# Binding a PqqD chaperone across a strand edge and a hydrophobic groove

The target, a lasso peptide biosynthesis PqqD family chaperone from Eubacteriales, presents several kinds of chemistry in one site. An exposed β-strand offers backbone hydrogen bonds, a neighbouring groove is lined with hydrophobic side chains, and a further patch mixes methionine and isoleucine with acidic residues. A binder has to cover the greasy surfaces without stranding polar groups away from water.

Target sequence: MKEIREITLETTIKQIEDIDTSDIDGEKIMMNLDTGSYFMLNEIATHIWDLTEQPVRIEEVVKYLLGEYEIDEITCKEQVLGLVIELYKHQLITIV

Starting design, a 64-residue minibinder: SEKARLEAVELFIEDIVENYREVKEYSKKYFGFYKYRNPLIDYALISLEEFYEAVRIAKEILHQ

Computed backbone of the complex, before any changes:
């Protein structure tokens, strides 16, 4: 529902287990055959998705990405939080 | 029917190819997450095996 508190860097998240996925050159396609929709993640978003295979704090995701990509810290935090909020909105991740 | 199923899979392959090209162009700057729902595709006719096969074929098309 709409009473969810703000997702923050200290929030722990995990991807759901009931989604079928495949890769196109390091970018992910995720299919829900029951609902008739699919999702695509670009390379960086796919990396984030893979990090959520086990419970992980959002700040640890940020830390990892800062080590792997040339992205400034403020932008990285904003983009990771934005992506997590979208994934949560579509019920693709859970808050642990 | 088998004909309807094959048509659904073919449309799905084309949809993947088209949308993947868009994702790749946008991915240069930001964390990209995109939801697609093409109303011309009857996804209920697509089995899990056909999903993975469609992705494989789309990859072949994209690598040409």
């Amino acid at each position: 529902m709409k009473e969810i508190r703000e997702i923050t860097l200290e929030t722990t998240i995990k991807q759901i287990e009931d989604i079928d996925t495949s890769d196109i050159d390091g970018e992910k396609i995720m299919m829900n055959l029951d609902t008739g929709s699919y999702f695509m993640l670009n390379e960086i978003a796919t990396h984030i998705w893979d990090l959520t295979e086990q419970p992980v704090r959002i700040e640890e995701v940020v830390k990892y990405l800062l080590g792997e990509y040339e992205i400034d810290e403020i932008t990285c935090k904003e983009q990771v939080l934005g992506l997590v909020i979208e994934l949560y909105k579509h019920q693709l991740i859970t808050i642990v | 029917s088998e004909k309807a199923r094959l048509e659904a899979v073919e449309l799905f392959i084309e949809d993947i190819v088209e949308n993947y090209r868009e994702v790749k162009e946008y991915s240069k700057k930001y964390f990209g997450f995109y939801k697609y729902r093409n109303p011309l595709i009857d996804y209920a006719l697509i089995s899990l095996e056909e999903f993975y096969e469609a992705v494989r074929i789309a990859k072949e098309i994209l690598h040409q």

All structures and binding outcomes here are computed predictions, not measurements.

In the starting model, the binder's short strand pairs with the target's at Tyr38 and Met40. Binder Phe31 and Phe33 reach toward the target's helices, while the binder's helices lie across the target's sheet. Each mutant is made from the best design so far, the incumbent, and compared with it.

## The loop, the strand and their flanking helices

The Y30P mutant is predicted to underperform the incumbent by a wide margin. Binder Tyr30, in the loop before the strand, rests against target Gln79 and makes a backbone hydrogen bond to target Asn42. Proline removes the aromatic ring and restricts the backbone, but the mutant cannot be placed reliably on the target, so the cause remains open.

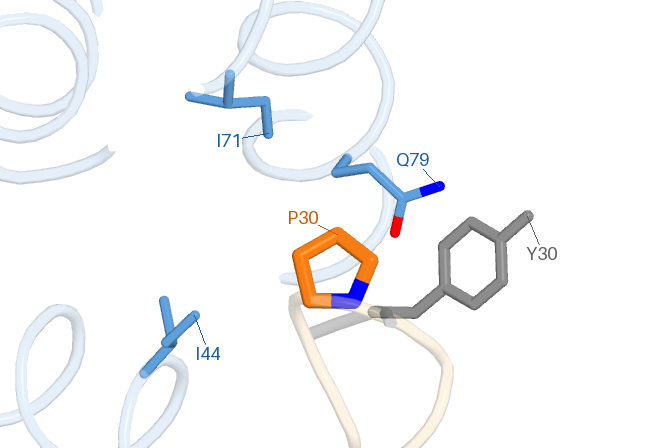
Y30P near target Ile44, Ile71 and Gln79, with the old side chain in gray, the new one in orange and target residues in blue. Dashes in these pictures mark polar contacts in a single prediction; the description keeps to bonds found in a majority of the models.

With A54S, the design likely ranks below the incumbent as a binder. Ala54, in binder helix 3, has no consistent contact with the target, yet the serine version has no dependable binding mode. Serine is more polar and less helix-friendly, so the cost may lie in the binder's own fold.

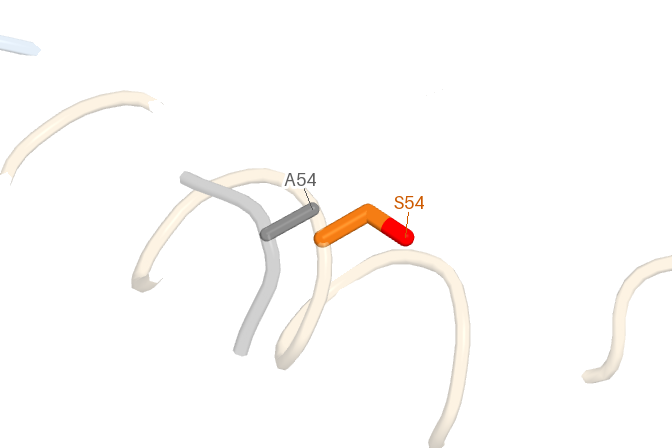
A54S, with no target residue close enough to be drawn.

Next come Y20W, Y34A and Y52H together. Predicted verdict: a large loss. Binder Tyr20, in helix 1, hydrogen-bonds to target Glu27 and lies against Ile24 and Met40; tryptophan is bulkier and lacks the hydroxyl. Binder Tyr34 pairs with the backbone of target Met40, in a strand that alanine should suit less well, and binder Tyr52 touches target Ser22. The new arrangement is uncertain, and no single mutation can be blamed.

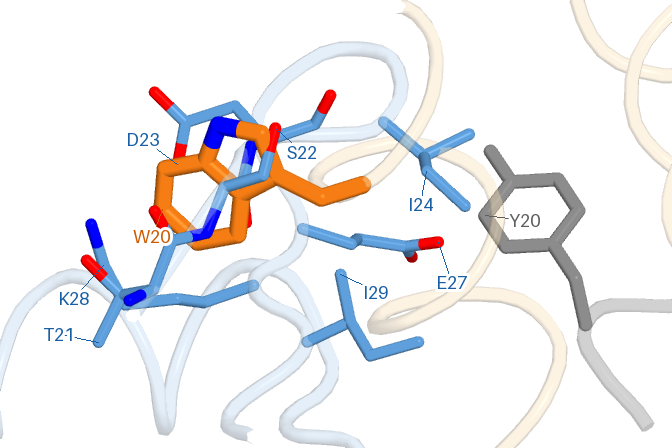
Y20W, overlaid on the earlier design's pose, near target Ile24, Glu27 and Ile29.

Modelled engagement of the target by the N19F, K35R and R37A mutant wanes sharply. Phenylalanine cannot reproduce the hydrogen bond from binder Asn19 to target Tyr38. Binder Lys35, against target Phe39 and His90, acquires a broader charged tip, while binder Arg37, which only grazes target Thr35 and Gly36, is cut short. No trustworthy complex emerges to show which change matters.

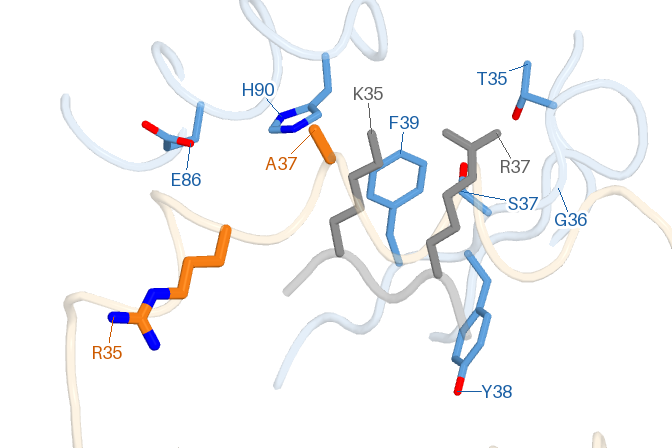
K35R and R37A, overlaid on the earlier design's pose, near target Thr35, Gly36, Phe39 and His90.

## Around the target's Tyr38 and Asn42

The Y43L and F51E mutant falls far short of the incumbent in predicted binding. Binder Tyr43, in helix 2, covers target Met31, Gly36 and Tyr38, and binder Phe51, in helix 3, spans target Ile29, Met31 and Asp20 through Ser22. The mutant's placement is unresolved. A carboxylate on hydrophobic surface beside an aspartate is plausibly costly, though the lost tyrosine may also contribute.

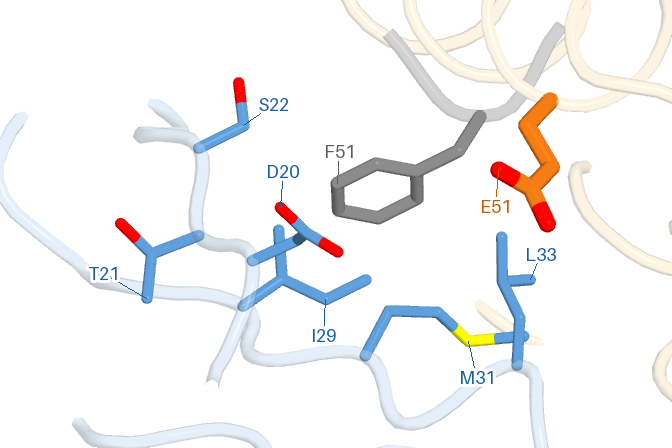
F51E, overlaid on the earlier design's pose, near target Asp20, Ile29 and Met31.

With D15T, the binder likely ranks far below the incumbent. Asp15, in binder helix 1, touches target Tyr38 and hydrogen-bonds to it, whereas the threonine mutant finds no convincing fit. Threonine is uncharged and β-branched, so it may both miss that bond and strain the helix.

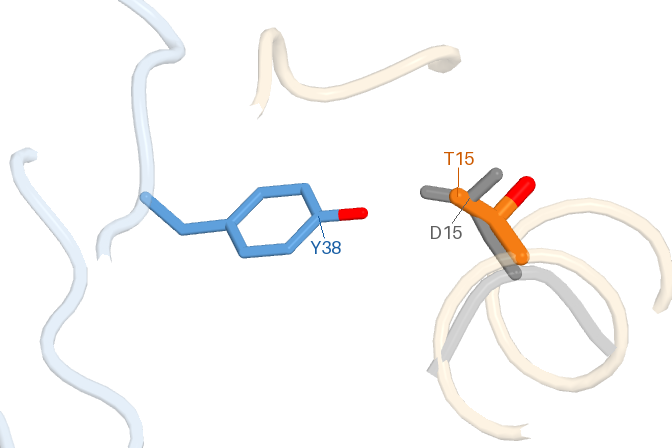
D15T beside target Tyr38.

For S27F, the computed verdict is a large loss. Binder Ser27 sits in a loop and only brushes target Asn42. With phenylalanine the binding geometry becomes uncertain, perhaps because the loop has no room for a large ring.

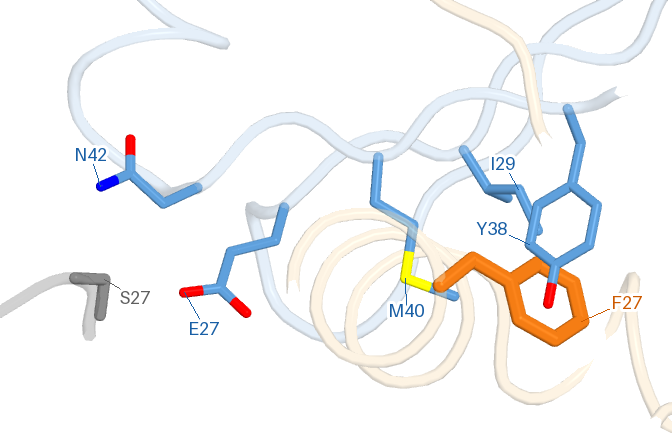
S27F, overlaid on the earlier design's pose, near target Glu27, Met40 and Asn42.

Predicted engagement by the Y20V and F31Y mutant drops steeply. Valine lacks the reach and the hydroxyl that connect binder Tyr20 to target Glu27. Binder Phe31 nestles among target Ile44, Ile48, Leu65, Ile71, Gln79 and Val80, a mostly nonpolar pocket where an added hydroxyl could go unpaired. Either change might explain why no reliable complex is found.

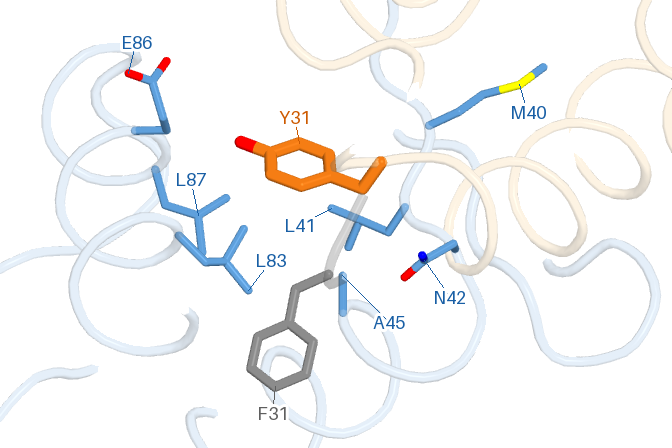
F31Y, overlaid on the earlier design's pose, near target Leu41, Asn42, Ala45 and Leu83.

## Helix 3 and the paired strand

The L48P mutant outperforms the incumbent in predicted binding. Near the start of binder helix 3, Leu48 lies against target Asp20; proline meets target Leu33 instead, and binder Tyr30 picks up target Ile44. Proline often suits a helix's first turn, so it may help set the helix in place. L48P is carried forward.

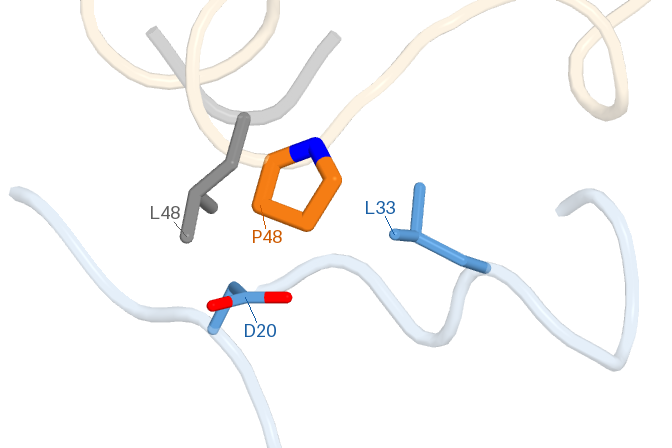
L48P with target Asp20 and Leu33.

With Y36F and Y52R, the binder likely ranks above the incumbent. Binder Phe36 keeps the tyrosine's backbone bond to target Tyr38 and its packing against Tyr38 and Met40, so the hydroxyl looks dispensable. Binder Tyr52, by now hydrogen-bonded to target Asp20, becomes an arginine that merely skims Asp20 through Ser22, although its charge may suit this acidic stretch. Elsewhere, binder Pro48 gains target Asp20, while binder Ile16 and Tyr30 shed some contacts. Both mutations are kept, their separate contributions unknown.

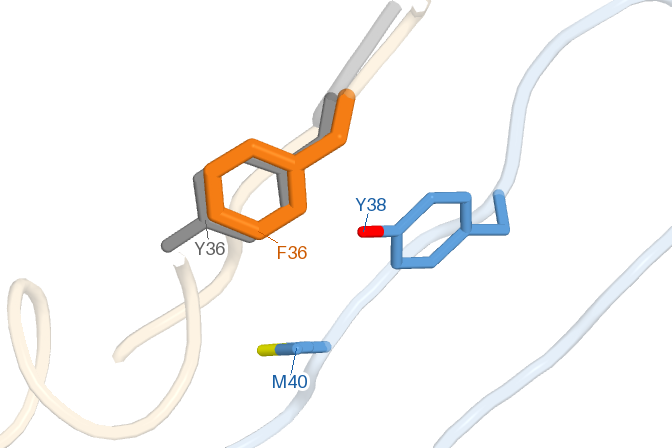
Y36F with target Tyr38 and Met40.

Next is F33L. Predicted verdict: a loss. From the binder's strand, Phe33 fills a pocket formed by target Phe39, Leu41, Leu83, Glu86, Leu87, His90 and Leu92. Leucine no longer reaches Leu83, His90 or Leu92. Binder Phe31 takes up the contact with target Leu83, but the smaller side chain apparently leaves the pocket underfilled.

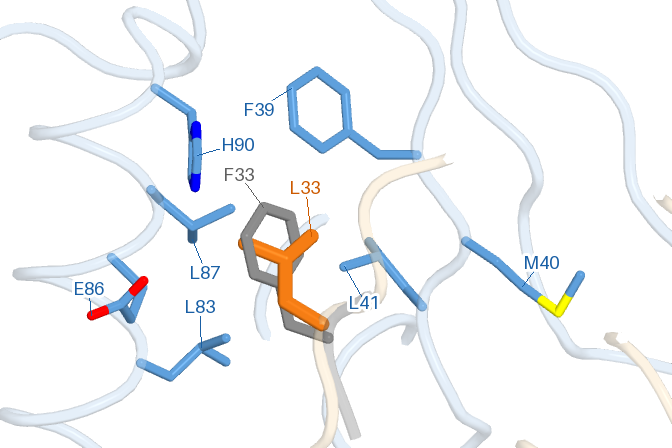
F33L among target Phe39, Leu41, Leu83, Glu86, Leu87 and His90.

Modelled engagement by the Y34M and Y43G mutant weakens greatly. Binder Met34 preserves the backbone bond to target Met40 but loses the ring's packing there. Binder Gly43 gives up the tyrosine's hold on target Gly36 and Tyr38 and may loosen helix 2. Binder Ile16 shifts from target Tyr38 to Met40, and binder Val23 gains contacts while Lys35 and Ile46 lose some. Strand pairing alone seems unable to make up for the missing rings.

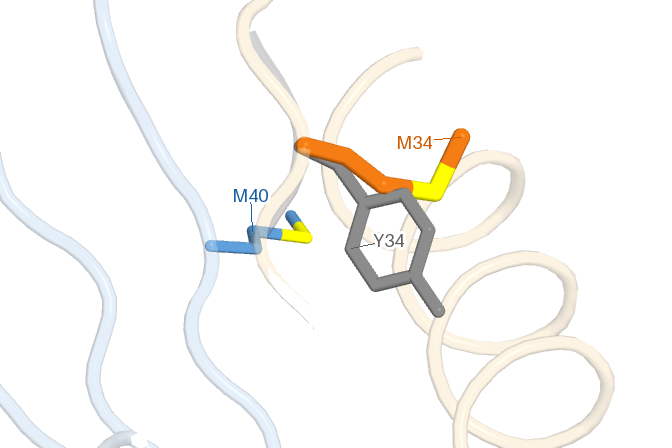
Y34M beside target Met40.

## Aromatic side chains on either side of the strand

The Y20F and L62A mutant is predicted to underperform the incumbent. Binder Phe20 still lies against target Ile24 and Met40 and now touches Asp25, but the hydrogen bond to target Glu27 disappears, along with binder Lys24's salt bridge to the same residue. Shortening binder Leu62 removes its contact with target Ile24, which binder Val55 also loses. The cost could be polar, hydrophobic or both.

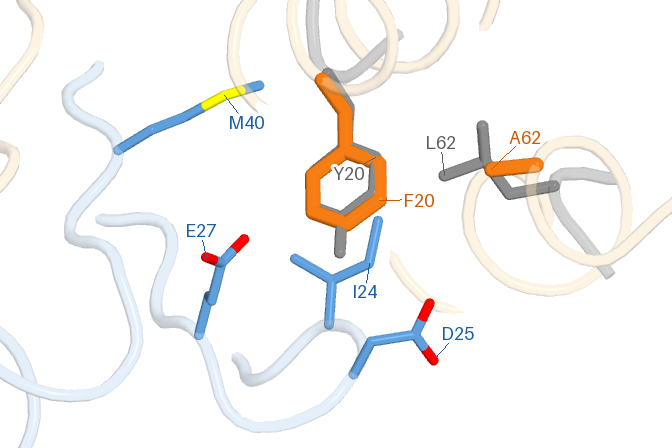
Y20F and L62A with target Ile24, Asp25, Glu27 and Met40.

With Y20R, Y30I and F31L, the binder likely ranks far below the incumbent. Binder Tyr20's ring over target Ile24 and Met40 becomes a flexible cation, binder Tyr30's ring against target Ile71 and Gln79 becomes a branched chain, and binder Phe31 shrinks in its hydrophobic pocket. Lost aromatic packing is a reasonable suspect, but the mutant's position is too uncertain to tell.

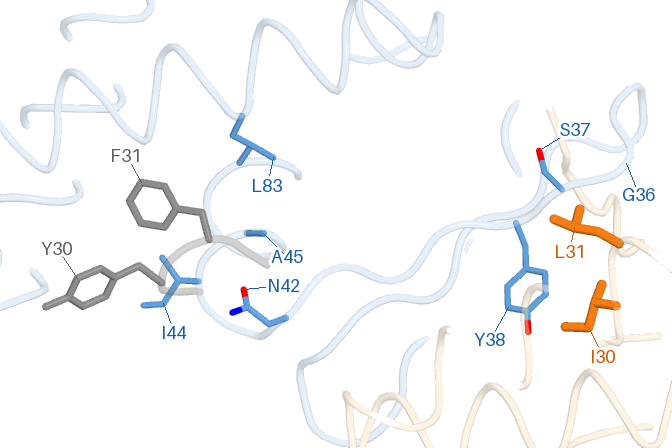
F31L and Y30I, overlaid on the earlier design's pose, near target Asn42, Ile44, Ala45 and Leu83.

For F51Y, the computed verdict is a large loss. The binder's new hydroxyl hydrogen-bonds to the backbone of target Ile29, but the ring loses its packing against target Thr21, Ile29 and Met30, keeping Asp20, Ser22 and Met31. Binder Ile46 also leaves target Met31. The added bond apparently cannot repay the disturbed packing and the cost of taking a hydroxyl out of water.

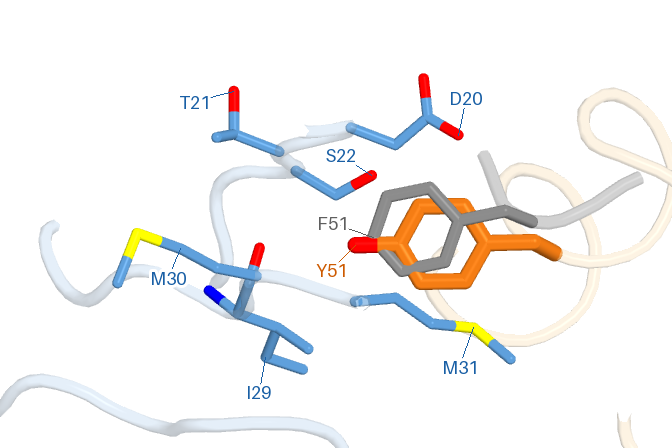
F51Y among target Asp20, Thr21, Ser22, Ile29, Met30 and Met31.

When Y30P is made in the present incumbent, predicted engagement intensifies. Binder Pro30 retains the backbone bond to target Asn42 and the contact with Gln79, giving up only Ile71. The contacts do not explain the gain, though proline may steady a useful loop shape. The same mutation fares very badly in the starting design, so its effect appears to depend on a background that now includes L48P, Y36F and Y52R. Y30P joins them.

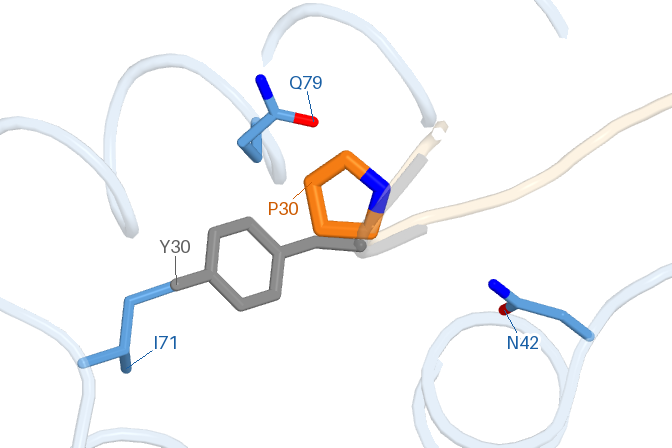
Y30P with target Asn42, Ile71 and Gln79.

## The target's acidic edge

The L6E, K59E and H63N mutant outperforms the incumbent in predicted binding. Binder position 6 makes no lasting target contact before or after, and binder Asn63 keeps the histidine's hydrogen bond to target Asp25. Binder Glu59 still touches target Ile24, but trades the lysine's salt bridge with Asp25 for a hydrogen bond to that residue's backbone, bringing like charges close together.

Changes farther away may offset that repulsion. Binder Ile16, Asn38 and Ile41 gain contacts with target Ile29, Tyr38 and Met31 respectively, although binder Phe12 leaves target Met31 and binder Asp15 loses part of its hold on target Tyr38. All three mutations are carried forward, and the credit cannot be divided.

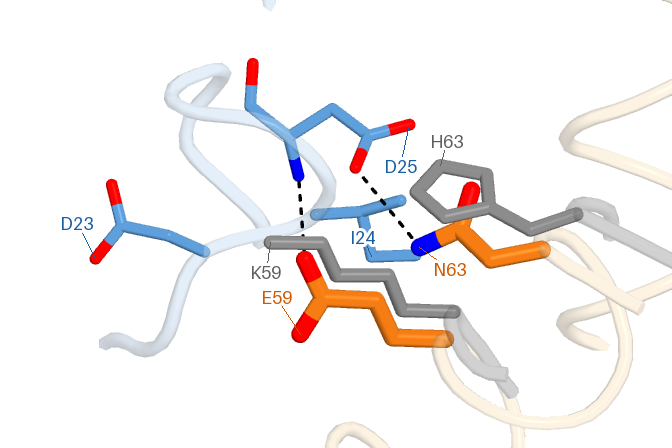
K59E and H63N with target Asp23, Ile24 and Asp25.

With R52S and V55H, the binder likely ranks alongside the incumbent. Binder Ser52 meets target Leu33, replacing the arginine's glancing contacts. Binder His55 loses the valine's contact with target Ile24, but reaches Thr21 and Met31 and hydrogen-bonds to Asp20 and Ser22. Elsewhere on the binder, Phe12 and Asp15 gain contacts while Ile16, Lys35 and Asn38 lose some. The exchanges seem to cancel, and the incumbent stays.

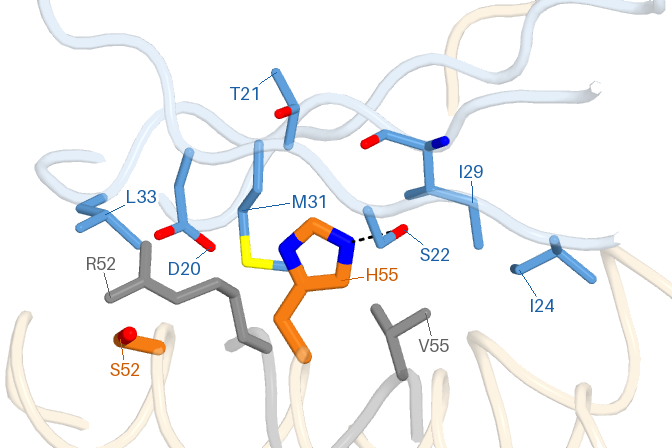
V55H and R52S near target Asp20, Ser22, Ile24, Ile29, Met31 and Leu33.

## The interface as a whole

The best design overall carries L6E, Y30P, Y36F, L48P, Y52R, K59E and H63N. It is predicted to bind far better than the starting design, and its interface is modelled with confidence.

Final sequence: SEKAREEAVELFIEDIVENYREVKEYSKKPFGFYKFRNPLIDYALISPEEFREAVRIAEEILNQ

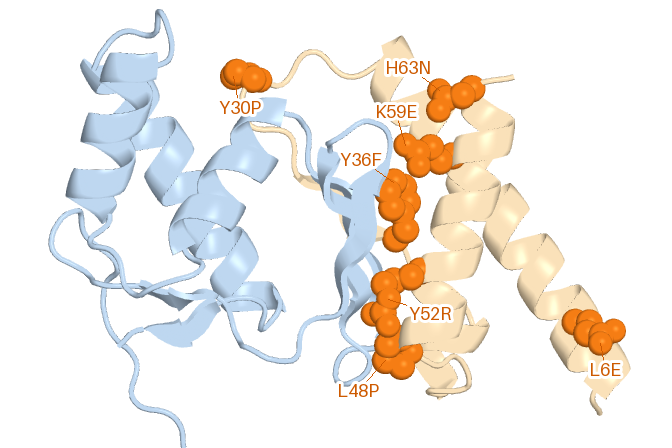
The whole final complex, with the target in pale blue, the binder in pale orange and side chains that differ from the start as orange spheres.

The predictions favor a binder whose residues 32, 34 and 36 pair with the backbone of target Asn42, Met40 and Tyr38, with nonpolar rings on both sides. Binder Phe33 and Phe51 have the clearest support, since leucine at 33 and tyrosine at 51 each lower predicted binding on their own. Binder Phe31 fills the pocket between the target's helices, though its replacements come only in combination with other mutations.

Among polar contacts, the models favor binder Asp15 against target Tyr38 and, on the weaker evidence of combined mutations, binder Asn19 against Tyr38 and binder Tyr20 against target Glu27. There is more freedom at binder positions 52, 55, 59 and 63, along the target's acidic edge. Proline is favored at binder position 48, and at 30 only in the later background.

The predictions argue against bulk at binder position 27, serine at 54, and shrinking the anchoring phenylalanines or making them polar, even in exchange for a new hydrogen bond.